The target was a DUF3081 domain-containing protein from Pseudomonas, possibly a single domain of it: MASLKLYTYWGKWMTFDFTDRQLLSLKRHIDSDGDSTIQIGGYAFRCIQGHLYFSNGGIPGKYYFDTPLSEIMTLIDQALAAKA

The starting binder was an antibody Fv: VH: QVQLQQSDAELVKPGASVKISCKASGYTSYSLIMHWAKQKPEQGLEWIGYIDLDKGTTKYNEKFKGKATLTADKSSSTAYMQLNSLTSEDSAVYFCKRGSAVHWGQGTTLTVSS VL: DIQMTQSPASLSVSVGETVTITCRASENIDYQLAWYQQKQGKSPQLLVYAAYQLNDGVPSRFSGSGSGTQYSLKINSLQSEDFGSYYCQHADLFSPTFGGGTRLEIK

The two are predicted to dock like this:
């Protein structure tokens, strides 16, 4: 389990406690051509216009993270590298 | 915590140019997109455009093409907006804003006086 | 770019009344809507995000509603501190257009 912490457009940090397999799946999805939805940890993720969107988080609609895709990739790599 | 500090109020003559700055400080995991907005006295907010502080990529509201030029200094995390050929219609408060809905600069008042 | 049409442009209402402000998008924005309050001389402050969600510290007398192209902000039991200007915004990172604003005056 590693924590991925992403900043929402409404000024809150969302923390996702994902396995290494889940983080790698998200990383591969971000690297893909991006129009499909992936289900990870009960959330739906999709890349739209260079941003990560999530849904199925208990509120209607799809919402972007203010954290840009390049930083999300860095954060995933950091989370995979964390041993504790 | 992100803080956006804008440059001081400006009083300028018609026909001049002005350059307004917006310095970002704080944690760096936020979007590098910096937006600018205009608000004339007792009027609404108008989106001017954005600059990507890392890539230098810009997008402008069509109304402001030719009026506004957005630049950035990545090493100082500072965005700049230059306004050219100033007229009384350019007198306004100008805000910078990050991609987040909660991170706004304090505003810079521009007064263009003949 | 998506156009945001906000109404009314101004309201004059008494403390204790209920106010509804509306915002129409030129195309479906799928709950990607924010509401801001702005006091004179201040930066806008986020009231509602994701069309429905109250920002932290916002009183429960505020509520957002709507879907698709039609959204509303409702203020129940208006208080004297609620006067000011209100804006909707398409919550888009690259083309975040504003509604024209609503000036709310207490009277």
């Amino acid at each position: 389990m590693a924590s991925l912490k992403l900043y929402t457009y409404w000024g809150k940090w969302m923390t996702f406690d994902f396995t290494d397999r889940q983080l790698l799946s998200l990383k591969r999805h971000i690297d893909s051509d991006g129009d499909s939805t992936i289900q990870i940890g009960g959330y739906a993720f999709r890349c739209i216009q260079g941003h990560l969107y999530f849904s199925n988080g208990g509120i209607p609609g799809k919402y972007y993270f203010d954290t840009p895709l390049s930083e999300i990739m860095t954060l995933i790599d950091q989370a995979l590298a964390a041993k504790a | 915590q992100v803080q956006l500090q804008q440059s001081d109020a400006e009083l300028v003559k018609p026909g001049a140019s002005v350059k307004i700055s917006c310095k970002a400080s704080g944690y760096t995991s936020y979007s590098l997109i910096m937006h600018w907005a205009k608000q004339k006295p007792e009027q609404g907010l108008e989106w001017i455009g954005y600059i990507d502080l890392d890539k230098g990529t810009t997008k402008y509201n069509e109304k402001f093409k030719g009026k506004a030029t957005l630049t950035a200094d990545k090493s100082s995390s500072t965005a700049y907006m230059q306004l050219n050929s100033l007229t009384s219609e350019d007198s306004a408060v100008y805000f910078c804003k990050r991609g987040s809905a909660v991170h706004w600069g304090q505003g810079t008042t521009l007064t263009v006086s003949s | 770019d998506i156009q945001m049409t906000q109404s009314p442009a101004s309201l004059s209402v008494s403390v204790g009344e209920t106010v509804t402000i509306t915002c129409r998008a030129s195309e479906n924005i799928d709950y990607q809507l924010a509401w801001y309050q702005q006091k004179q001389g201040k930066s806008p402050q986020l009231l509602v995000y994701a069309a429905y969600q109250l920002n932290d510290g916002v009183p429960s007398r505020f509520s957002g509603s709507g879907s698709g192209t039609q959204y509303s902000l409702k203020i129940n039991s208006l208080q004297s501190e609620d006067f000011g200007s209100y804006y909707c915004q398409h919550a888009d990172l690259f083309s975040p257009t504003f509604g024209g604003g609503t000036r709310l005056e207490i009277k």

The site centred on target strands and loops around Y7 to W13, H51 to Y53 and I59 to P68, where aromatic rings lay alongside the acidic D66 and, on a helix, E71. Binder residues below carry VH or VL, bare residues belong to the target, and numbering runs sequentially along each chain. All structures and binding effects came from a prediction model, with no laboratory measurement. Each trial was compared with the parent sequence, the best design up to that point.

Trial 1 swapped Y to F at position 30, A to T at 101 and V to I at 102 in VH, and L to I at 93 in VL. VH Y30 had rested against Y7 and W13, VH A101 had paired backbones with Y9, VH V102 had only grazed the target, and VL L93 had touched H51 and Y64. The variant was predicted to bind more weakly. VH I102 reached W10, but VH F30 lost steady contact and backbone hydrogen bonds to Y9, Y64 and D66 disappeared. Branched side chains in CDR-H3 may have disturbed that pairing.

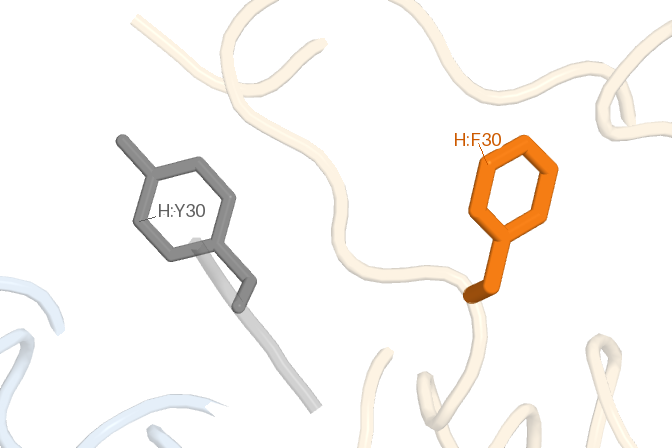
VH Y to F at 30, the old binder laid onto the new pose, with the old side chain gray, the new orange, and target residues (blue in close-ups) too distant to draw. Each close-up shows one of several predicted models, with close polar atoms joined by dashes; the text counts only contacts that most of the models share.

Trial 2 changed Y to G at VH position 30, removing the ring beside Y7 and W13, and D to M at VL 30, which had skimmed G61 and K62. Predicted binding stayed about level. Neither replacement made much contact, but VH S29 gained a hydrogen bond to E71. The ring seemed dispensable.

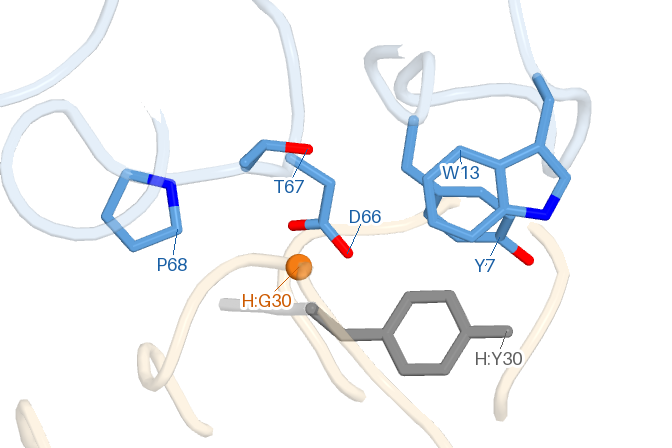
VH Y to G at 30, with target Y7, W13 and D66.

Trial 3 swapped L to F at position 93 and F to Q at 94 in VL. Both CDR-L3 residues had leaned on H51, and VL L93 also on Y64. This design was predicted to bind far more weakly. The model could not place it reliably, leaving no contacts to explain why.

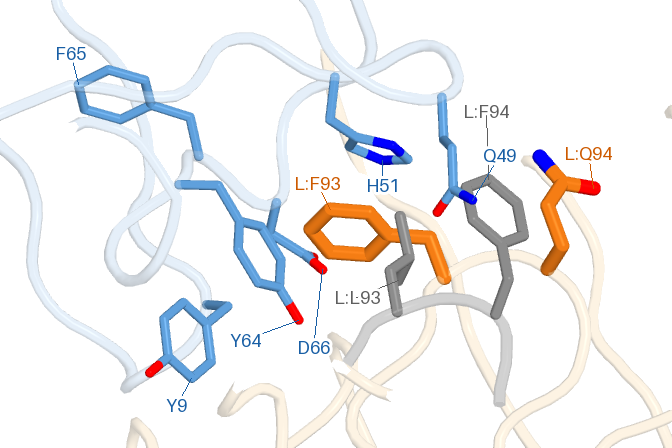
VL L to F at 93 and F to Q at 94, with target H51 and Y64.

Trial 4 changed S to R at VH position 31, which had hydrogen-bonded to D66, and Y to R at VL 31, which had covered P60 and G61. Much weaker binding was predicted, with no dependable arrangement of the complex. Although arginine complements aspartate in charge, it may have been too long for the serine's place.

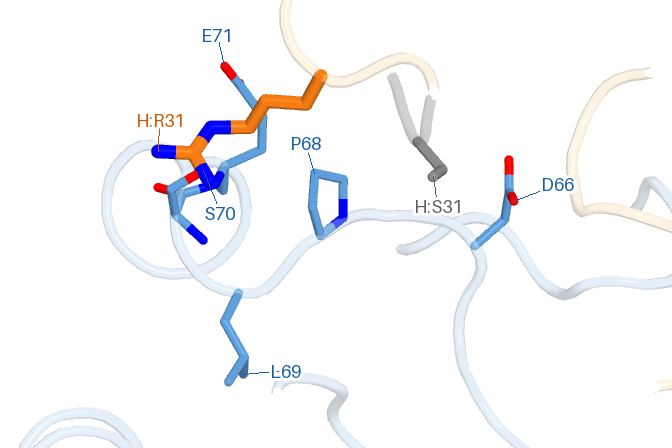
VH S to R at 31, laid onto the parent's pose, with target D66 and P68.

Trial 5 swapped S to Y at position 29, Y to R at 30 and S to D at 100 in VH, and Y to Q at 31 in VL. VH S29 and VH Y30 had shared W13, VH S100 had hydrogen-bonded to Y9 and D66, and VL Y31 had lain on P60 and G61. The variant was predicted to bind more tightly and became the parent sequence. VH Y29 spread across W13, E71 and L75, VH R30 met Y7, and VL Q31 just brushed P60. VH D100 touched Y9, despite bringing negative charge near D66. No single swap could be credited.

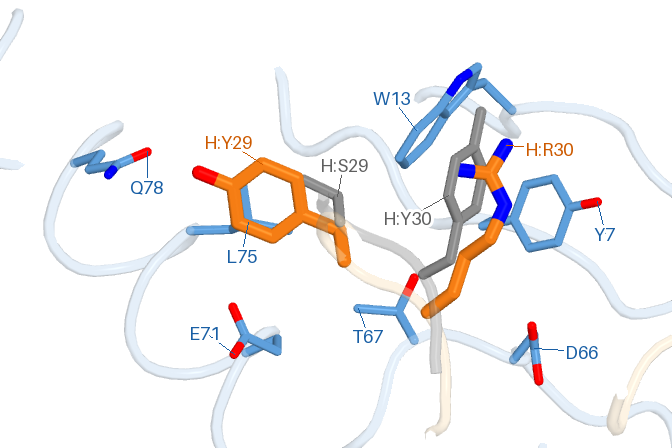
VH S to Y at 29 and Y to R at 30, with target Y7, W13, E71 and L75.

Trial 6 changed G to R at position 99 and H to N at 103 in VH. The glycine's backbone had hydrogen-bonded to Y64, while the histidine had hardly reached Y7. The model predicted far weaker binding and gave no trustworthy complex. Glycine permits close approaches and unusual backbone angles, which arginine may have prevented.

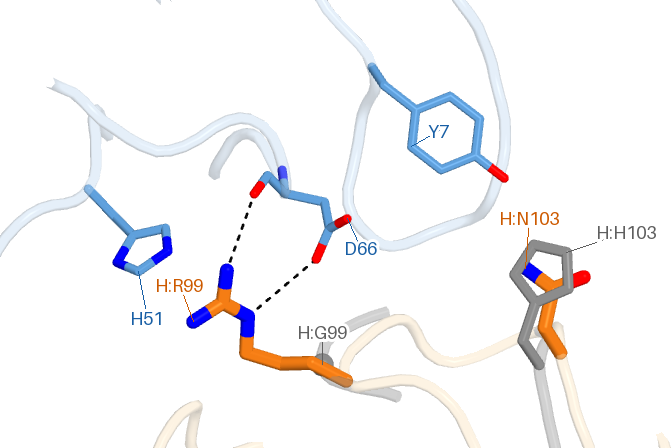
VH G to R at 99 and H to N at 103, with target Y7, H51 and D66.

Trial 7 reversed one swap, R to Y at VH position 30, where arginine had lain against Y7. The revertant was predicted to bind more weakly. Tyrosine touched both Y7 and W13, but the bond from VH G99 to Y64 vanished. Arginine's charge probably suited the neighbourhood of D66 and E71 better than additional ring contact did.

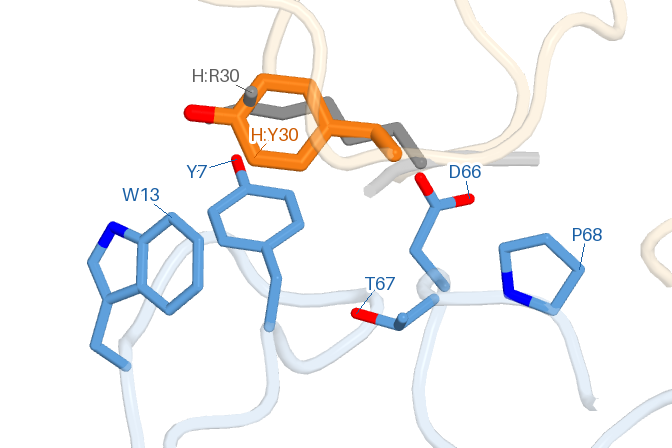
VH R to Y at 30, with target Y7, W13 and D66.

Trial 8 swapped Y to F at position 29, S to A at 31, I to V at 33 and S100's replacement, D to Y, all in VH. In that order, the old residues had contacted W13, E71 and L75, bonded to D66, grazed H51 and touched Y9. Predicted binding weakened sharply, and no reliable placement emerged. Losing the serine hydroxyl or crowding Y9 were possible causes.

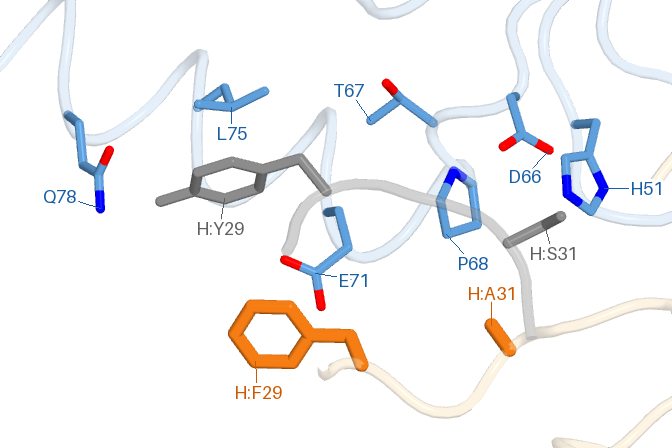
VH Y to F at 29 and S to A at 31, laid onto the parent's pose, with target D66, E71 and L75.

Trial 9 changed R to L at VH position 30, beside Y7, and D to E at VH 100, beside Y9 and D66. The pair was predicted to bind much more weakly. VH L30 touched Y7 and W13, and VH E100 spanned Y7, Y9 and D66, but VL A91 left Y9. Removing a positive charge while lengthening an acid near D66 may have outweighed a new salt bridge from VH R98 to that residue.

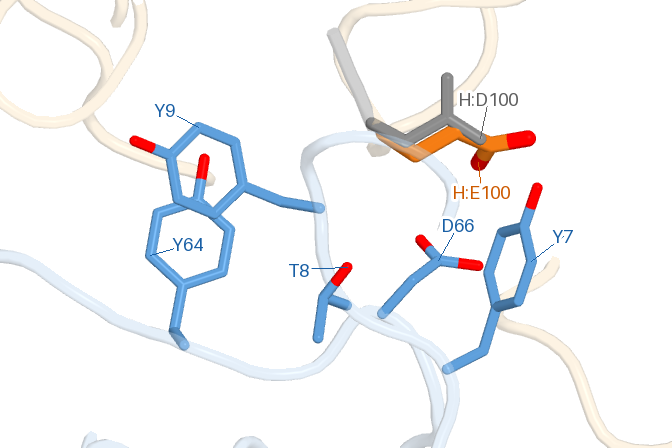
VH D to E at 100, with target Y7, Y9 and D66.

Trial 10 swapped S to T at VH position 31, whose backbone and hydroxyl had both bonded to D66. Weaker binding was predicted. Threonine kept those bonds and reached H51, but VH Y29 came off W13 and L75, suggesting that the extra methyl shifted CDR-H1.

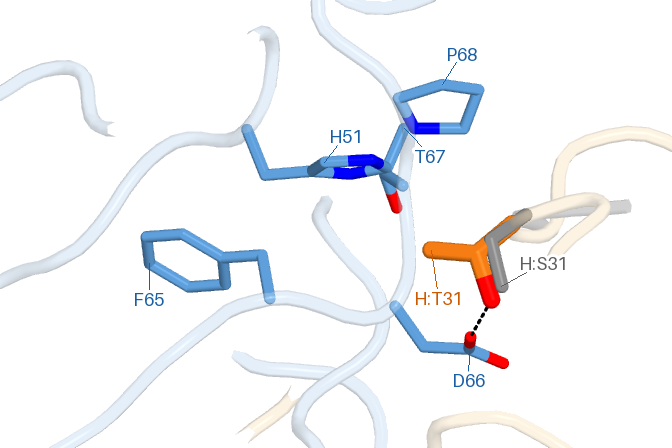
VH S to T at 31, with target H51 and D66.

Trial 11 changed H to Q at VH position 103 and N to K at VL 55, residues that had only skimmed Y7 and W10 respectively. The result was predicted to bind far more weakly. Neither replacement engaged the target firmly, and bonds from VH S31 to D66 and VH G99 to Y64 were lost. The effect was probably indirect, through the shape of the binder's loops.

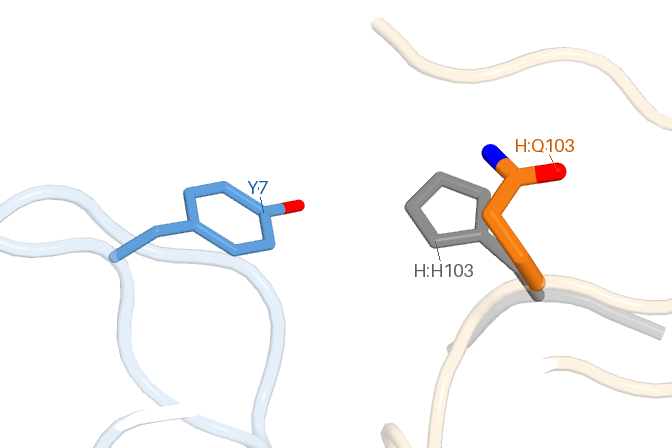
VH H to Q at 103, with target Y7.

Trial 12 swapped G to L at VH position 99, and D to S at 30, D to Y at 56 and F to D at 94 in VL. These had held Y64, G61 and K62, K12, and Q49 respectively. Binding was predicted to be much weaker, and the complex was too uncertain to read. Bulk at VH 99 and removal of the salt bridge to K12 were both suspects.

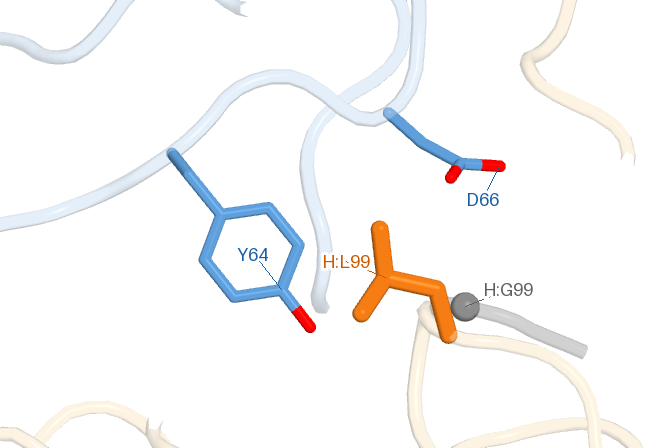
VH G to L at 99, laid onto the parent's pose, with target Y64 and D66.

Trial 13 changed A to G at VL position 50, in CDR-L2, where alanine had touched Y63 and bonded through its backbone to Y9. The design was predicted to bind more tightly and was carried forward. The backbone bond survived, VL Y49 took up Y63, and VL D30 and VL Q31 reached I59. Removing the methyl apparently let VL settle closer.

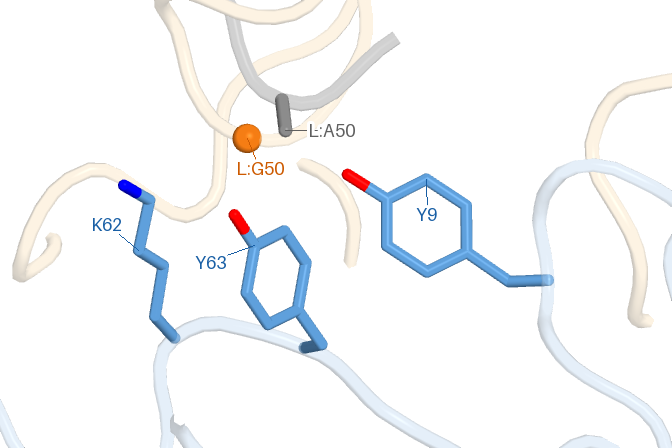
VL A to G at 50, with target Y9, K62 and Y63.

Trial 14 swapped D to E at VL position 56, the salt-bridge partner of K12. Predicted binding was essentially unchanged, so the parent sequence stayed. Glutamate kept the bridge, presumably because flexible lysine accommodated either length.

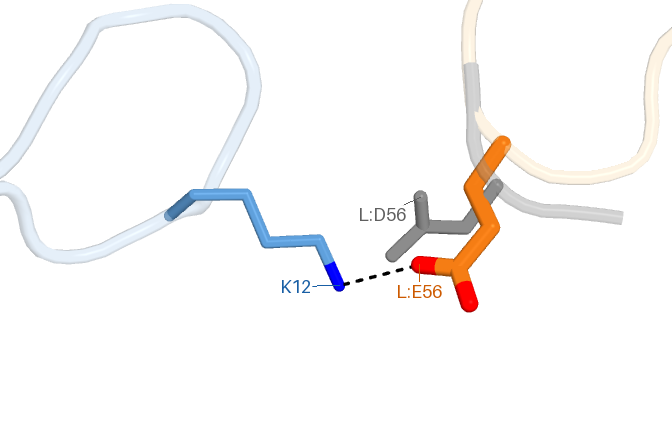
VL D to E at 56, with target K12.

Trial 15 changed L to I at VH position 53, which had no steady contact, and L to Y at VL 93, which had touched H51 and Y64 and bonded by its backbone to Y53. Tighter binding was predicted, making this the parent sequence. VL Y93 kept those contacts and added D66, while VH I53 remained clear of the target. The tyrosine was the likelier contributor, though it was not tested alone.

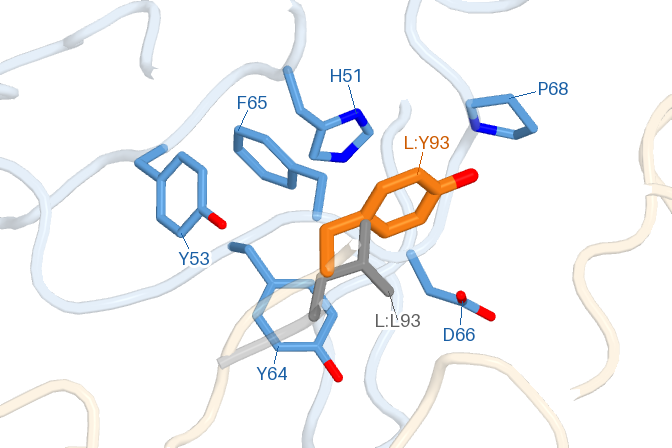
VL L to Y at 93, with target H51, Y53, Y64 and D66.

Trial 16 reversed another swap, Y to S at VH position 29, where the ring now met W13, P68 and E71 and hydrogen-bonded to D66. The variant was predicted to bind about equally well and was not adopted. Serine merely grazed W13, so the tyrosine's broad contact apparently added little.

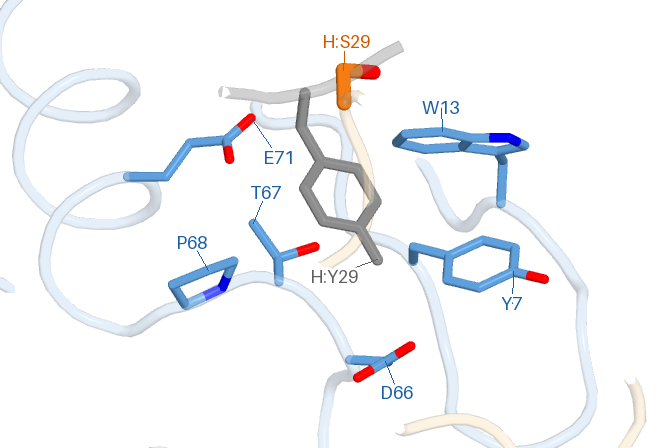
VH Y to S at 29, with target W13, D66, P68 and E71.

Trial 17 swapped G to N at position 99 and D to P at 100 in VH, and Q to F at 31 and Y to F at 49 in VL. The VH pair had made backbone bonds to Y64 and D66, VL Q31 had touched I59 and K62, and VL Y49 had lain against Y9, W10 and Y63. Far weaker binding was predicted, without a credible complex. Proline lacks a backbone NH and restricts loop shape, so CDR-H3 may have lost its fit.

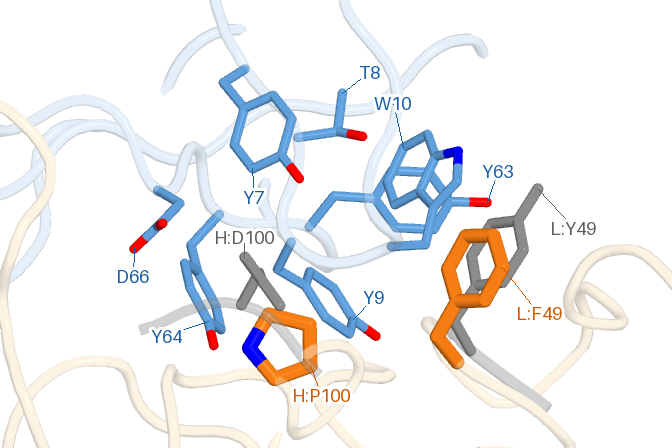
VH D to P at 100 and VL Y to F at 49, laid onto the parent's pose, with target Y9, W10, Y63 and D66.

Trial 18 changed Y to L at VH position 29, and Q to V at 31, Y to H at 93 and F to P at 94 in VL. VH Y29 had covered W13, P68 and E71, VL Q31 had met I59 and K62, VL Y93 had spanned H51, Y64 and D66, and VL F94 had made only glancing contact. This variant was predicted to bind much more weakly. VL V31 touched G61, but the other replacements scarcely reached the target. Disruption of CDR-L3 was a plausible cause.

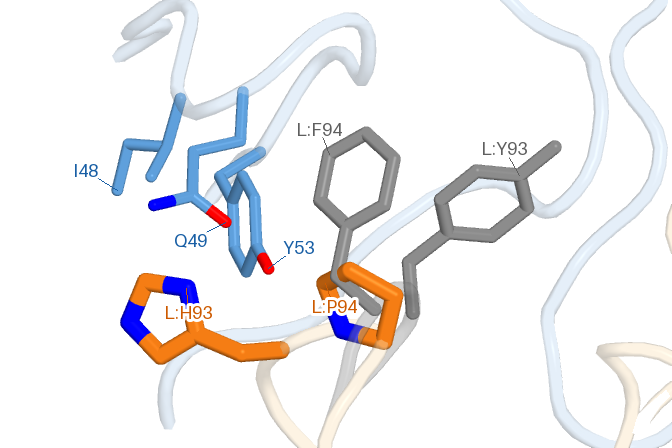
VL Y to H at 93 and F to P at 94, the old binder laid onto the new pose, with target I48, Q49 and Y53.

The best design came from trial 15 and combined the swaps of trials 5, 13 and 15. It had a confidently modelled interface and was predicted to bind far more tightly than the start: VH: QVQLQQSDAELVKPGASVKISCKASGYTYRSLIMHWAKQKPEQGLEWIGYIDIDKGTTKYNEKFKGKATLTADKSSSTAYMQLNSLTSEDSAVYFCKRGDAVHWGQGTTLTVSS VL: DIQMTQSPASLSVSVGETVTITCRASENIDQQLAWYQQKQGKSPQLLVYGAYQLNDGVPSRFSGSGSGTQYSLKINSLQSEDFGSYYCQHADYFSPTFGGGTRLEIK

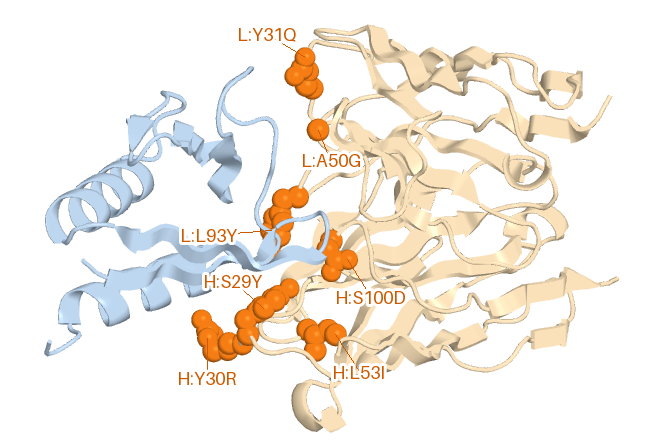
The final complex, target pale blue and binder pale orange, with side chains that differ from the start as orange spheres.

The predictions favored a close backbone fit, with VH G99, VH D100 and VH A101 bonding to Y64, D66 and Y9, and VL G50 also bonding to Y9. Around that core, VL Y49, VL L46 and VH V102 covered W10, and VL Y93 lay against H51 and Y64. Complementary charges completed the final model: VH R30 with E71, VH R98 with D66, VL D30 with R46, and VL D56 with K12, where glutamate served equally well.

Single swaps favored arginine over tyrosine at VH 30, serine over threonine at VH 31 and glycine over alanine at VL 50, while VH 29 accepted tyrosine or serine. The predictions discouraged replacing VH G99, enlarging VH D100 or putting proline into either CDR3, although those swaps always came with others. Added contact was a poor guide by itself, and often came at the expense of neighbouring interactions.